Q: The target is an HPt domain-containing protein from the Acinetobacter calcoaceticus/baumannii complex.

Target sequence: MYKDFIINQIESSIKNMEDALSLDSKFNQQRQLNETMHYAKGLVTGLGLANVIDLNEYKMYIEDISDQHSALLEKIASNVLGKV

Starting minibinder: SEDEVVELVELLIELAASHIMWLIGLAEVFREHGDPDGQKEVIRMFRRVLRSLNKLKRLIRKKFDDEEDKERLVSEVRSLKKIVKKAIRKAKS

Folding the sequences together gives this model.
């Protein structure tokens, strides 16, 4: 129950990385992606160290963060450099 | 302008570099604590990053006519690729 709320906060923080794409400045998109990525990393790491999430959950979330980062980097690169 | 595009690409390279450094730290933690499943995951994440860097390099080559900007930006991406490939080898050892 309380853990469900914490899980929702983690998942929301990872999803907020994608919100960077809604900004109207490409410089602000990248700045916000960087900020939201570090926030998500810090949240997941802190909760893992506090034993609120276990090691398997921690590994799952760092994977999600990394995959989201790579996908968003590719999307921004395509937007900046044009579609091939 | 082309100068704005160059600056945006340099920011993307910095974003990738920051992420790569984070993954290197994770790999060392998993290696130090003898966590082979964690090592497999970080290797997969490095390989995903490597694919993204290859795509970024292709896009730079297609976008820029100016050989100086193109070579400089491609060289920076290549440097990150070398770091990632080295990290993968270390994680496997």
């Amino acid at each position: 129950m309380y853990k469900d709320f914490i899980i929702n906060q983690i998942e929301s923080s990872i999803k907020n990385m994608e919100d960077a794409l809604s900004l109207d400045s490409k410089f602000n998109q990248q700045r916000q992606l960087n900020e939201t990525m570090h926030y998500a990393k810090g949240l997941v790491t802190g909760l893992g160290l506090a034993n609120v999430i276990d090691l398997n959950e921690y590994k799952m979330y760092i994977e999600d963060i990394s995959d989201q980062h790579s996908a968003l980097l590719e999307k921004i690169a395509s937007n900046v450099l044009g579609k091939v | 302008s082309e100068d704005e595009v160059v600056e945006l690409v340099e920011l993307l390279i910095e974003l990738a570099a920051s992420h790569i450094m984070w993954l290197i730290g994770l790999a060392e933690v998993f290696r130090e604590h003898g966590d082979p499943d964690g090592q497999k995951e970080v290797i997969r994440m490095f390989r995903r990053v490597l694919r993204s860097l290859n795509k970024l390099k292709r896009l730079i080559r297609k976008k820029f006519d100016d050989e100086e900007d193109k070579e400089r930006l491609v060289s920076e991406v290549r440097s990150l690729k070398k770091i990632v490939k080295k990290a993968i080898r270390k994680a496997k050892s």

A: All structures and outcomes here are computational predictions, with no experimental measurement behind them.

Q: Glu7Phe with His19Trp in the binder: keep or toss?

A: Toss; predicted binding is far worse. In the starting design, our baseline, Glu7 rests against target Phe27, while His19 hydrogen-bonds to target Lys41 and Ser66 and lies against His69. The mutant has no reliable bound model. Tryptophan may be too bulky for that polar site, but these two first-helix substitutions cannot be judged separately.

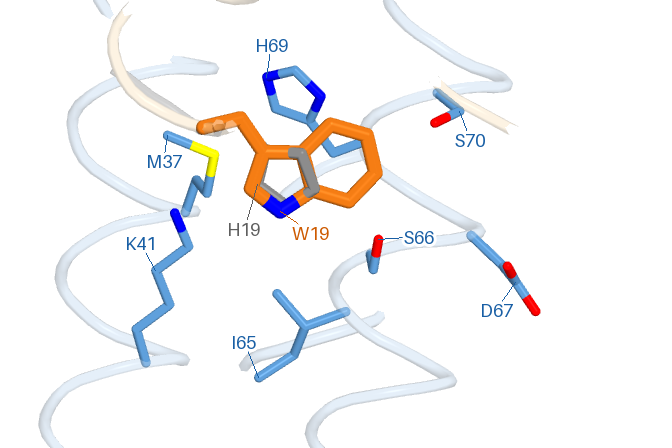
His19Trp overlaid on the baseline pose near target Lys41, Ser66 and His69, with the old side chain gray, the new one orange and target residues blue. Dashes in these pictures mark polar contacts in a single prediction; some don't hold up in repeat predictions, and the text doesn't count them.

Q: Is Glu7Asp with Leu15Phe an improvement over the baseline?

A: No, it is predicted to be a large step backward. Binder Leu15 fits against target Leu33, Asn34 and His69, and the mutant cannot be placed with confidence. A rigid ring might crowd that spot, or the shorter Asp7 might lose touch with target Phe27.

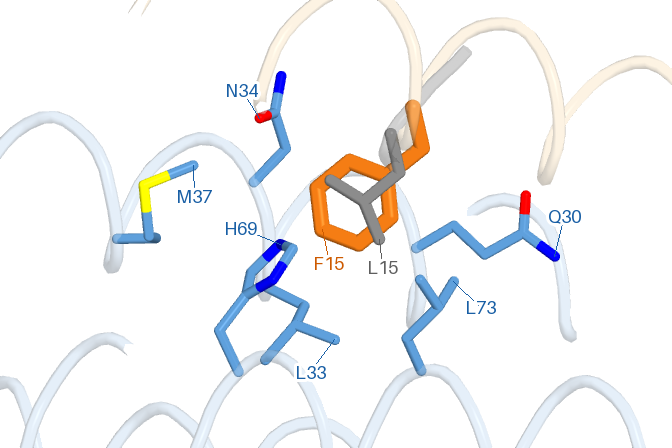
Leu15Phe beside target Leu33, Asn34, Met37 and His69.

Q: Rate Leu12Asn with Phe30Leu as positive, negative or null for affinity.

A: Strongly negative, by prediction. Binder Leu12 nestles against target Gln30, Ile76 and Ala77, with a backbone hydrogen bond to Gln30, and binder Phe30 covers target Lys59 and Ile62. No convincing complex emerges for the mutant. Making one hydrophobic contact polar and shrinking another could each contribute.

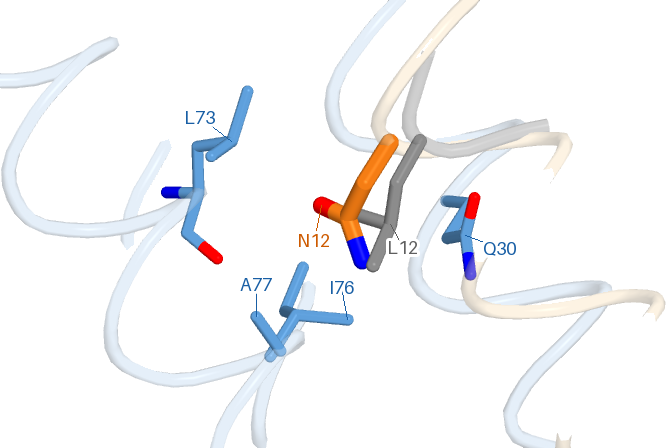
Leu12Asn overlaid on the baseline pose, with target Gln30, Leu73, Ile76 and Ala77.

Q: Compared with the baseline, does Met45Glu improve binding?

A: No, modelled binding declines sharply. Met45, on the binder's second helix, lies against target Ile62 and Ser66. With glutamate, the binder's placement becomes uncertain, probably because a charge replaces nonpolar packing and sits close to the target's acidic Glu63.

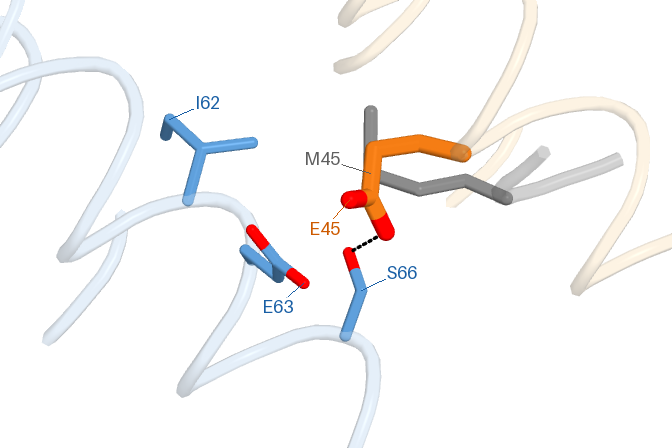
Met45Glu with target Ile62, Glu63 and Ser66.

Q: Does Leu23Gln make this a better or a worse binder?

A: A much worse one, as computed. Leu23, on the binder's first helix, only grazes target Ser66, so its contacts do not explain why the mutant lacks a dependable pose. The leucine may help support the binder's own fold.

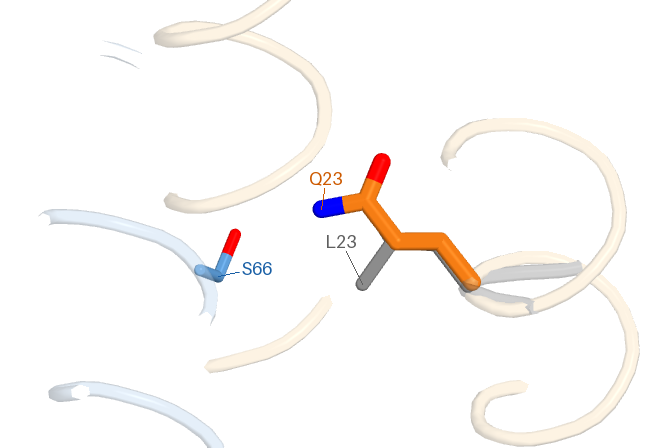
Leu23Gln overlaid on the baseline pose near target Ser66.

Q: Claim: the mutant with Leu8Val and Lys62Arg binds about as well as the baseline. True or false?

A: False; it is expected to bind far worse. Binder Leu8 touches target Lys26, Phe27 and Val80 and makes a backbone hydrogen bond to Gln30, while binder Lys62 meets target Val84. The mutant's contacts cannot be trusted. Valine may fit leucine's site poorly, though Arg62 could also be responsible.

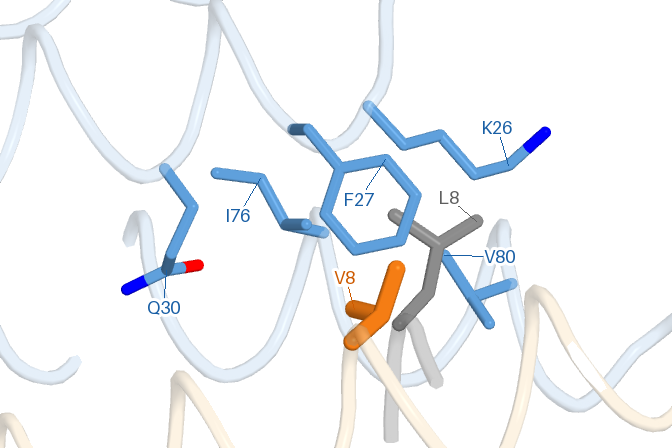
Leu8Val among target Lys26, Phe27, Gln30 and Val80.

Q: Leu8Met with His19Tyr: keep or toss?

A: Toss; computed binding worsens greatly, with no well-defined complex. Methionine may fill the space by target Phe27 less snugly, and tyrosine may miss histidine's hydrogen bonds to target Lys41 and Ser66. Both larger rings at binder position 19 accompany heavy losses, although neither is tested alone.

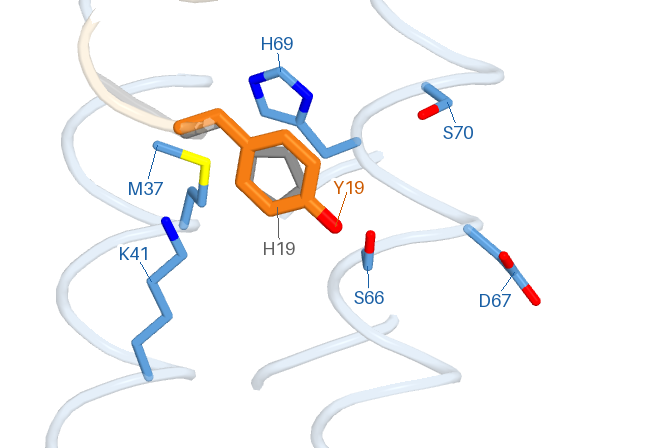
His19Tyr overlaid on the baseline pose, with target Met37, Lys41, Ser66 and His69.

Q: Is Leu59Phe an improvement over the baseline?

A: No, the prediction is a major setback. Leu59, on the binder's second helix, sits against target Ala77 and Leu81, and the phenylalanine mutant finds no credible fit. Both side chains are hydrophobic, which suggests that size and shape matter here.

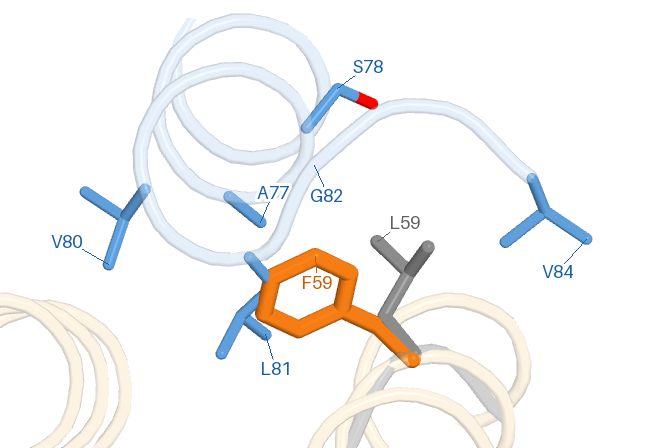
Leu59Phe overlaid on the baseline pose near target Ala77, Ser78 and Leu81.

Q: Rate Arg44His as positive, negative or null for affinity.

A: Null, by prediction, so the starting design remains the baseline. Binder Arg44 forms salt bridges with target Glu63 and Asp67, whereas histidine just brushes Glu63. Those bridges apparently add little, perhaps because water competes for the charges.

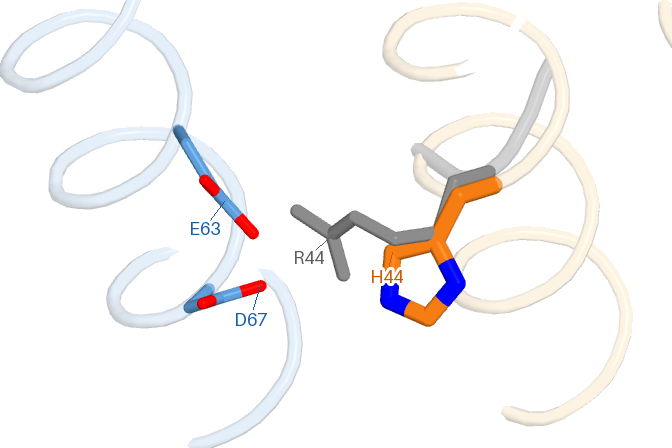
Arg44His with target Glu63 and Asp67.

Q: Compared with the baseline, does Trp22Asp improve binding?

A: No, predicted binding falls steeply. Trp22, on the binder's first helix, lays its broad ring against target Lys41 and Ile62, and the aspartate mutant has no trustworthy pose. An acid could in principle pair with the lysine, but this small, charged side chain probably cannot replace so much nonpolar surface.

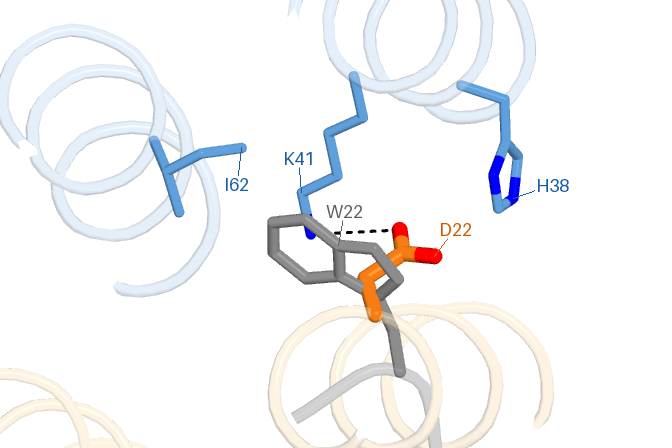
Trp22Asp with target His38, Lys41 and Ile62.

Q: Does Lys63His make this a better or a worse binder?

A: A better one, as modelled, and His63 joins the baseline. At the end of the binder's second helix, both lysine and histidine lean on target Leu81. The contacts do not explain the gain, though a compact ring might suit that nonpolar neighbor better than a flexible, charged chain.

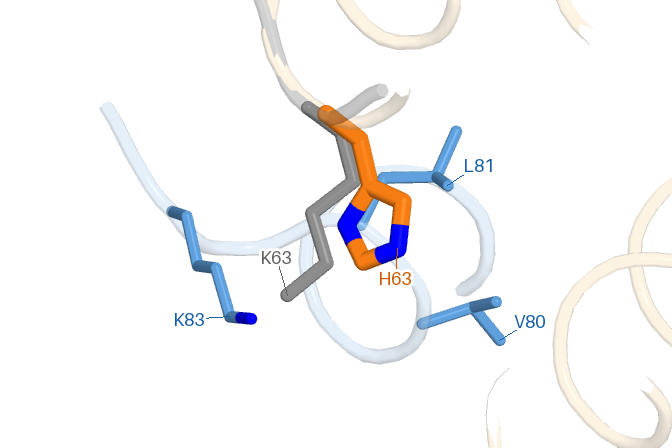
Lys63His near target Val80, Leu81 and Lys83.

Q: Claim: adding Leu15Ser and Leu23Ile leaves binding about equal to the baseline's. True or false?

A: False; the mutant is predicted to bind better, and both substitutions are carried forward. Binder position 15 trades leucine's packing against target Leu33, Asn34 and His69 for serine's hydrogen bonds to Asn34 and His69. A small hydroxyl group plausibly suits those two polar partners. Binder Ile23 stays hydrophobic and, like leucine, hardly reaches target Ser66. The new bonds offer an explanation, but neither substitution is tested alone.

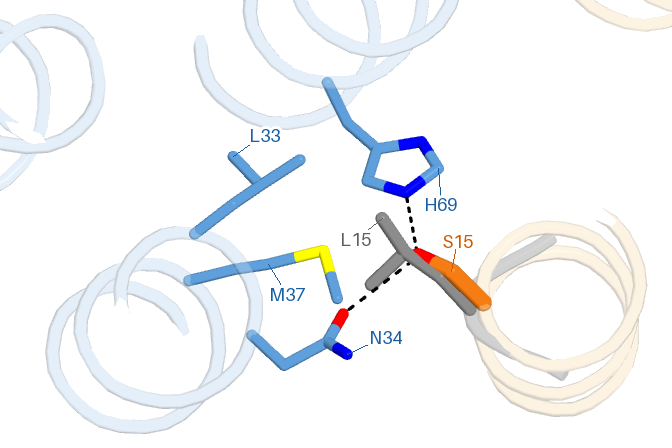
Leu15Ser beside target Leu33, Asn34, Met37 and His69.

Q: Glu41Val: keep or toss?

A: Keep; computed binding improves, and Val41 enters the baseline. Glu41, on the binder's second helix, holds a negative charge close to target Glu63. Valine instead settles against target Ile62 and Glu63, so the gain likely comes from relieving repulsion and adding nonpolar contact. Elsewhere, binder Phe64 loses its contact with target Leu81.

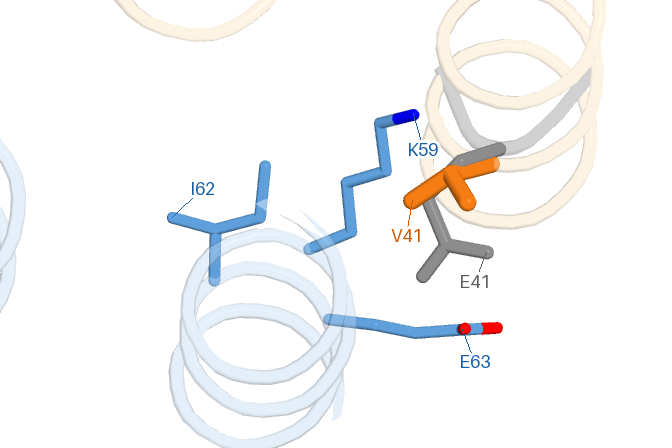
Glu41Val with target Lys59, Ile62 and Glu63.

Q: Is Lys55Val an improvement over the baseline?

A: No, it is predicted to be on par, so Lys55 stays. Either side chain at this second-helix position rests against target Glu74, which suggests that the positive charge is not essential. Binder Phe64 regains its contact with target Leu81, with no evident benefit.

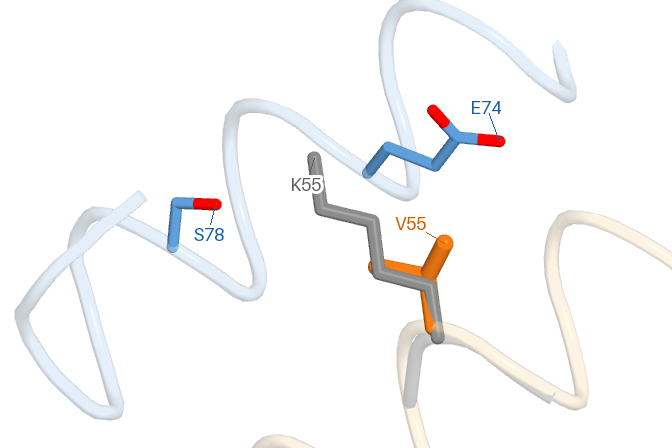
Lys55Val near target Glu74 and Ser78.

Q: Rate Val5Thr with Glu14Ala as positive, negative or null for affinity.

A: Null is the expectation, and neither is retained. Early in the binder's first helix, valine and threonine at position 5 both merely skim target Val80 and Leu81. Position 14 makes no lasting contact with the target as either glutamate or alanine, so both sites seem peripheral. The contact between binder Phe64 and target Leu81 returns here too.

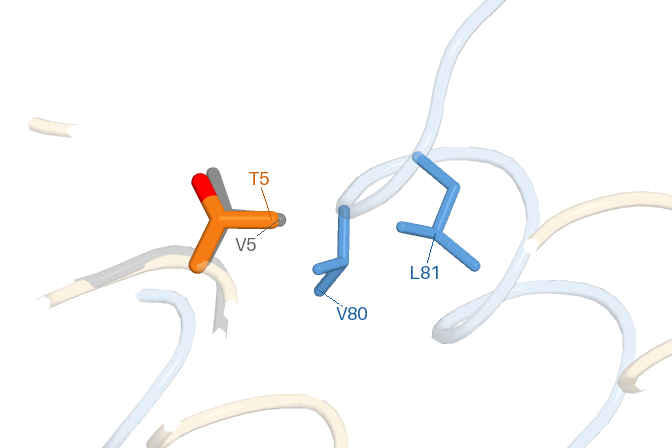
Val5Thr near target Val80 and Leu81.

Q: Compared with the baseline, does Asp37Ser with Val42Ala improve binding?

A: No, modelled binding is comparable, and the baseline stands. On the binder's second helix, Asp37 scarcely meets target Lys59, whereas serine hydrogen-bonds to it. Position 42 has no consistent target contact before or after. The new bond may only make up for removing a negative charge near the lysine, though an offsetting effect of Ala42 is also possible.

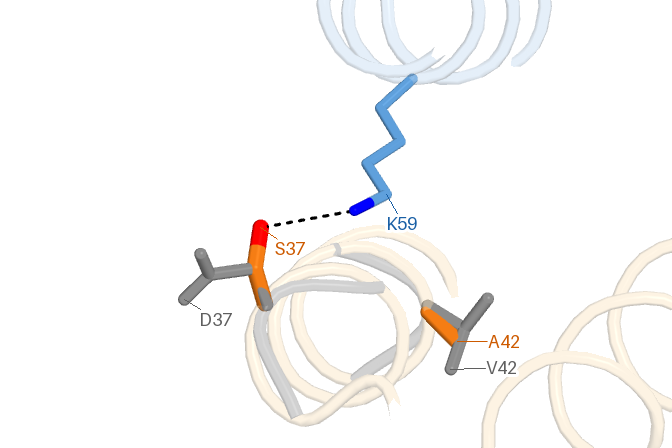
Asp37Ser and Val42Ala with target Lys59.

Q: Does Phe30Met with Ser52Lys make this a better or a worse binder?

A: A far worse one, by prediction. Binder Phe30 covers target Lys59 and Ile62, while binder Ser52 hydrogen-bonds to target Glu74 and the backbone of target Ser70. How the mutant would sit is unclear. Lysine may be too long for serine's close-fitting site despite the acid nearby, and methionine lacks phenylalanine's flat face. Either could account for the loss.

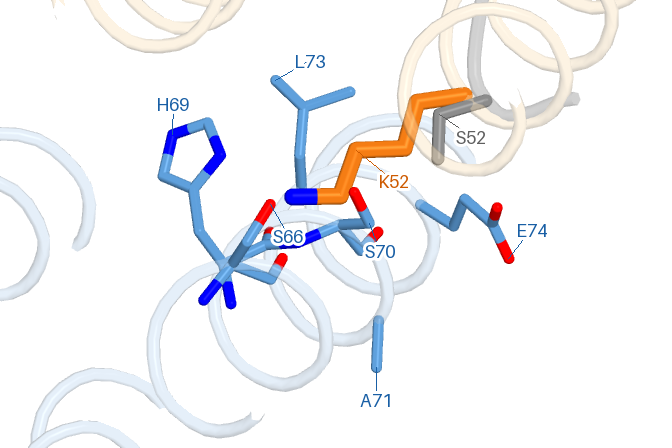
Ser52Lys overlaid on the baseline pose, with target Ser70, Leu73 and Glu74.

Q: Claim: the Val49Pro mutant and the baseline bind about equally. True or false?

A: True, as computed, and Val49 stays. This residue on the binder's second helix lightly touches target Ser66 and Ser70, and proline keeps only the glancing contact with Ser70. Proline tends to distort helices, which may be why other contacts shift. Binder His19 swaps its hydrogen bond with target Lys41 for one with His69, and binder Trp22 gains packing against target Met37 and Ile65. Meanwhile, binder Leu26 loses target Tyr58 and binder Val41 loses target Ile62. The gains and losses appear to cancel.

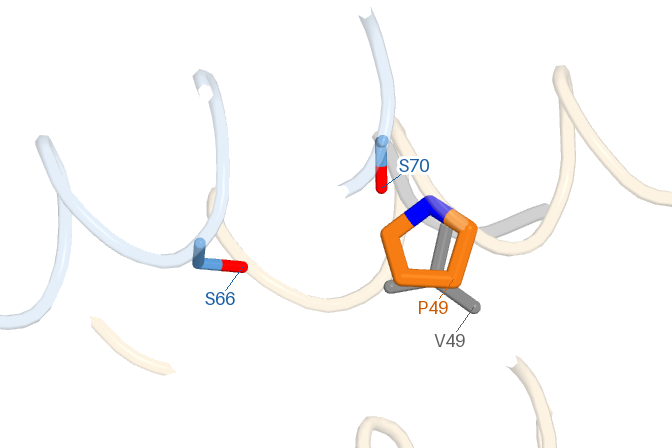
Val49Pro near target Ser66 and Ser70.

Q: Which design is best overall?

A: The one carrying Leu15Ser, Leu23Ile, Glu41Val and Lys63His. It is predicted to bind far better than the starting design, and its interface is modelled with confidence.

Final sequence: SEDEVVELVELLIESAASHIMWIIGLAEVFREHGDPDGQKVVIRMFRRVLRSLNKLKRLIRKHFDDEEDKERLVSEVRSLKKIVKKAIRKAKS

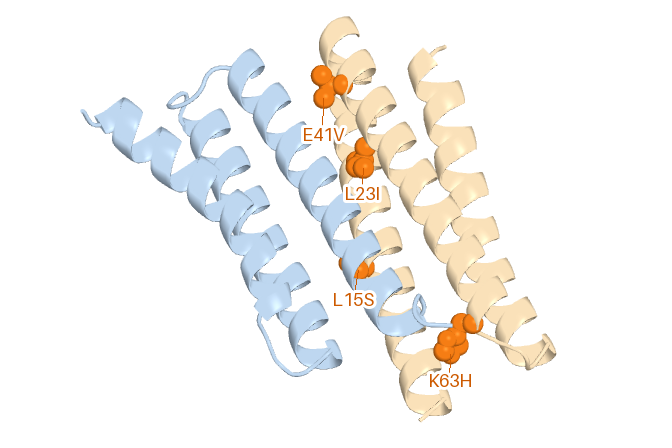
The whole final complex, with the target pale blue, the binder pale orange and the side chains that differ from the start as orange spheres.

Q: What does this target want from a binder?

A: The predictions favor two nonpolar patches with a polar center between them. Around target Ile62, the binder supplies the aromatic Trp22 and Phe30 along with Leu26, Val41 and Met45. Around target Phe27, Ala77 and Leu81, it supplies leucines at 8, 11, 12 and 59, with His63 at the edge. Single substitutions support Trp22, Val41, Met45, Leu59 and His63, while the evidence for Leu8, Leu12 and Phe30 comes only from pairs.

In the center, the models favor compact hydrogen-bonding side chains, again judging from pairs: binder Ser15 for target Asn34 and His69, binder His19 for target Lys41 and Ser66, and binder Ser52 for target Ser70 and Glu74. Binder position 23 seems best kept hydrophobic, while the positive charges at 44 and 55 each look dispensable.

The predictions argue against acidic side chains at binder positions 22, 41 and 45, glutamine at 23 and phenylalanine at 59. Less certainly, they also disfavor bulky rings at 15 and 19 and a long side chain at 52.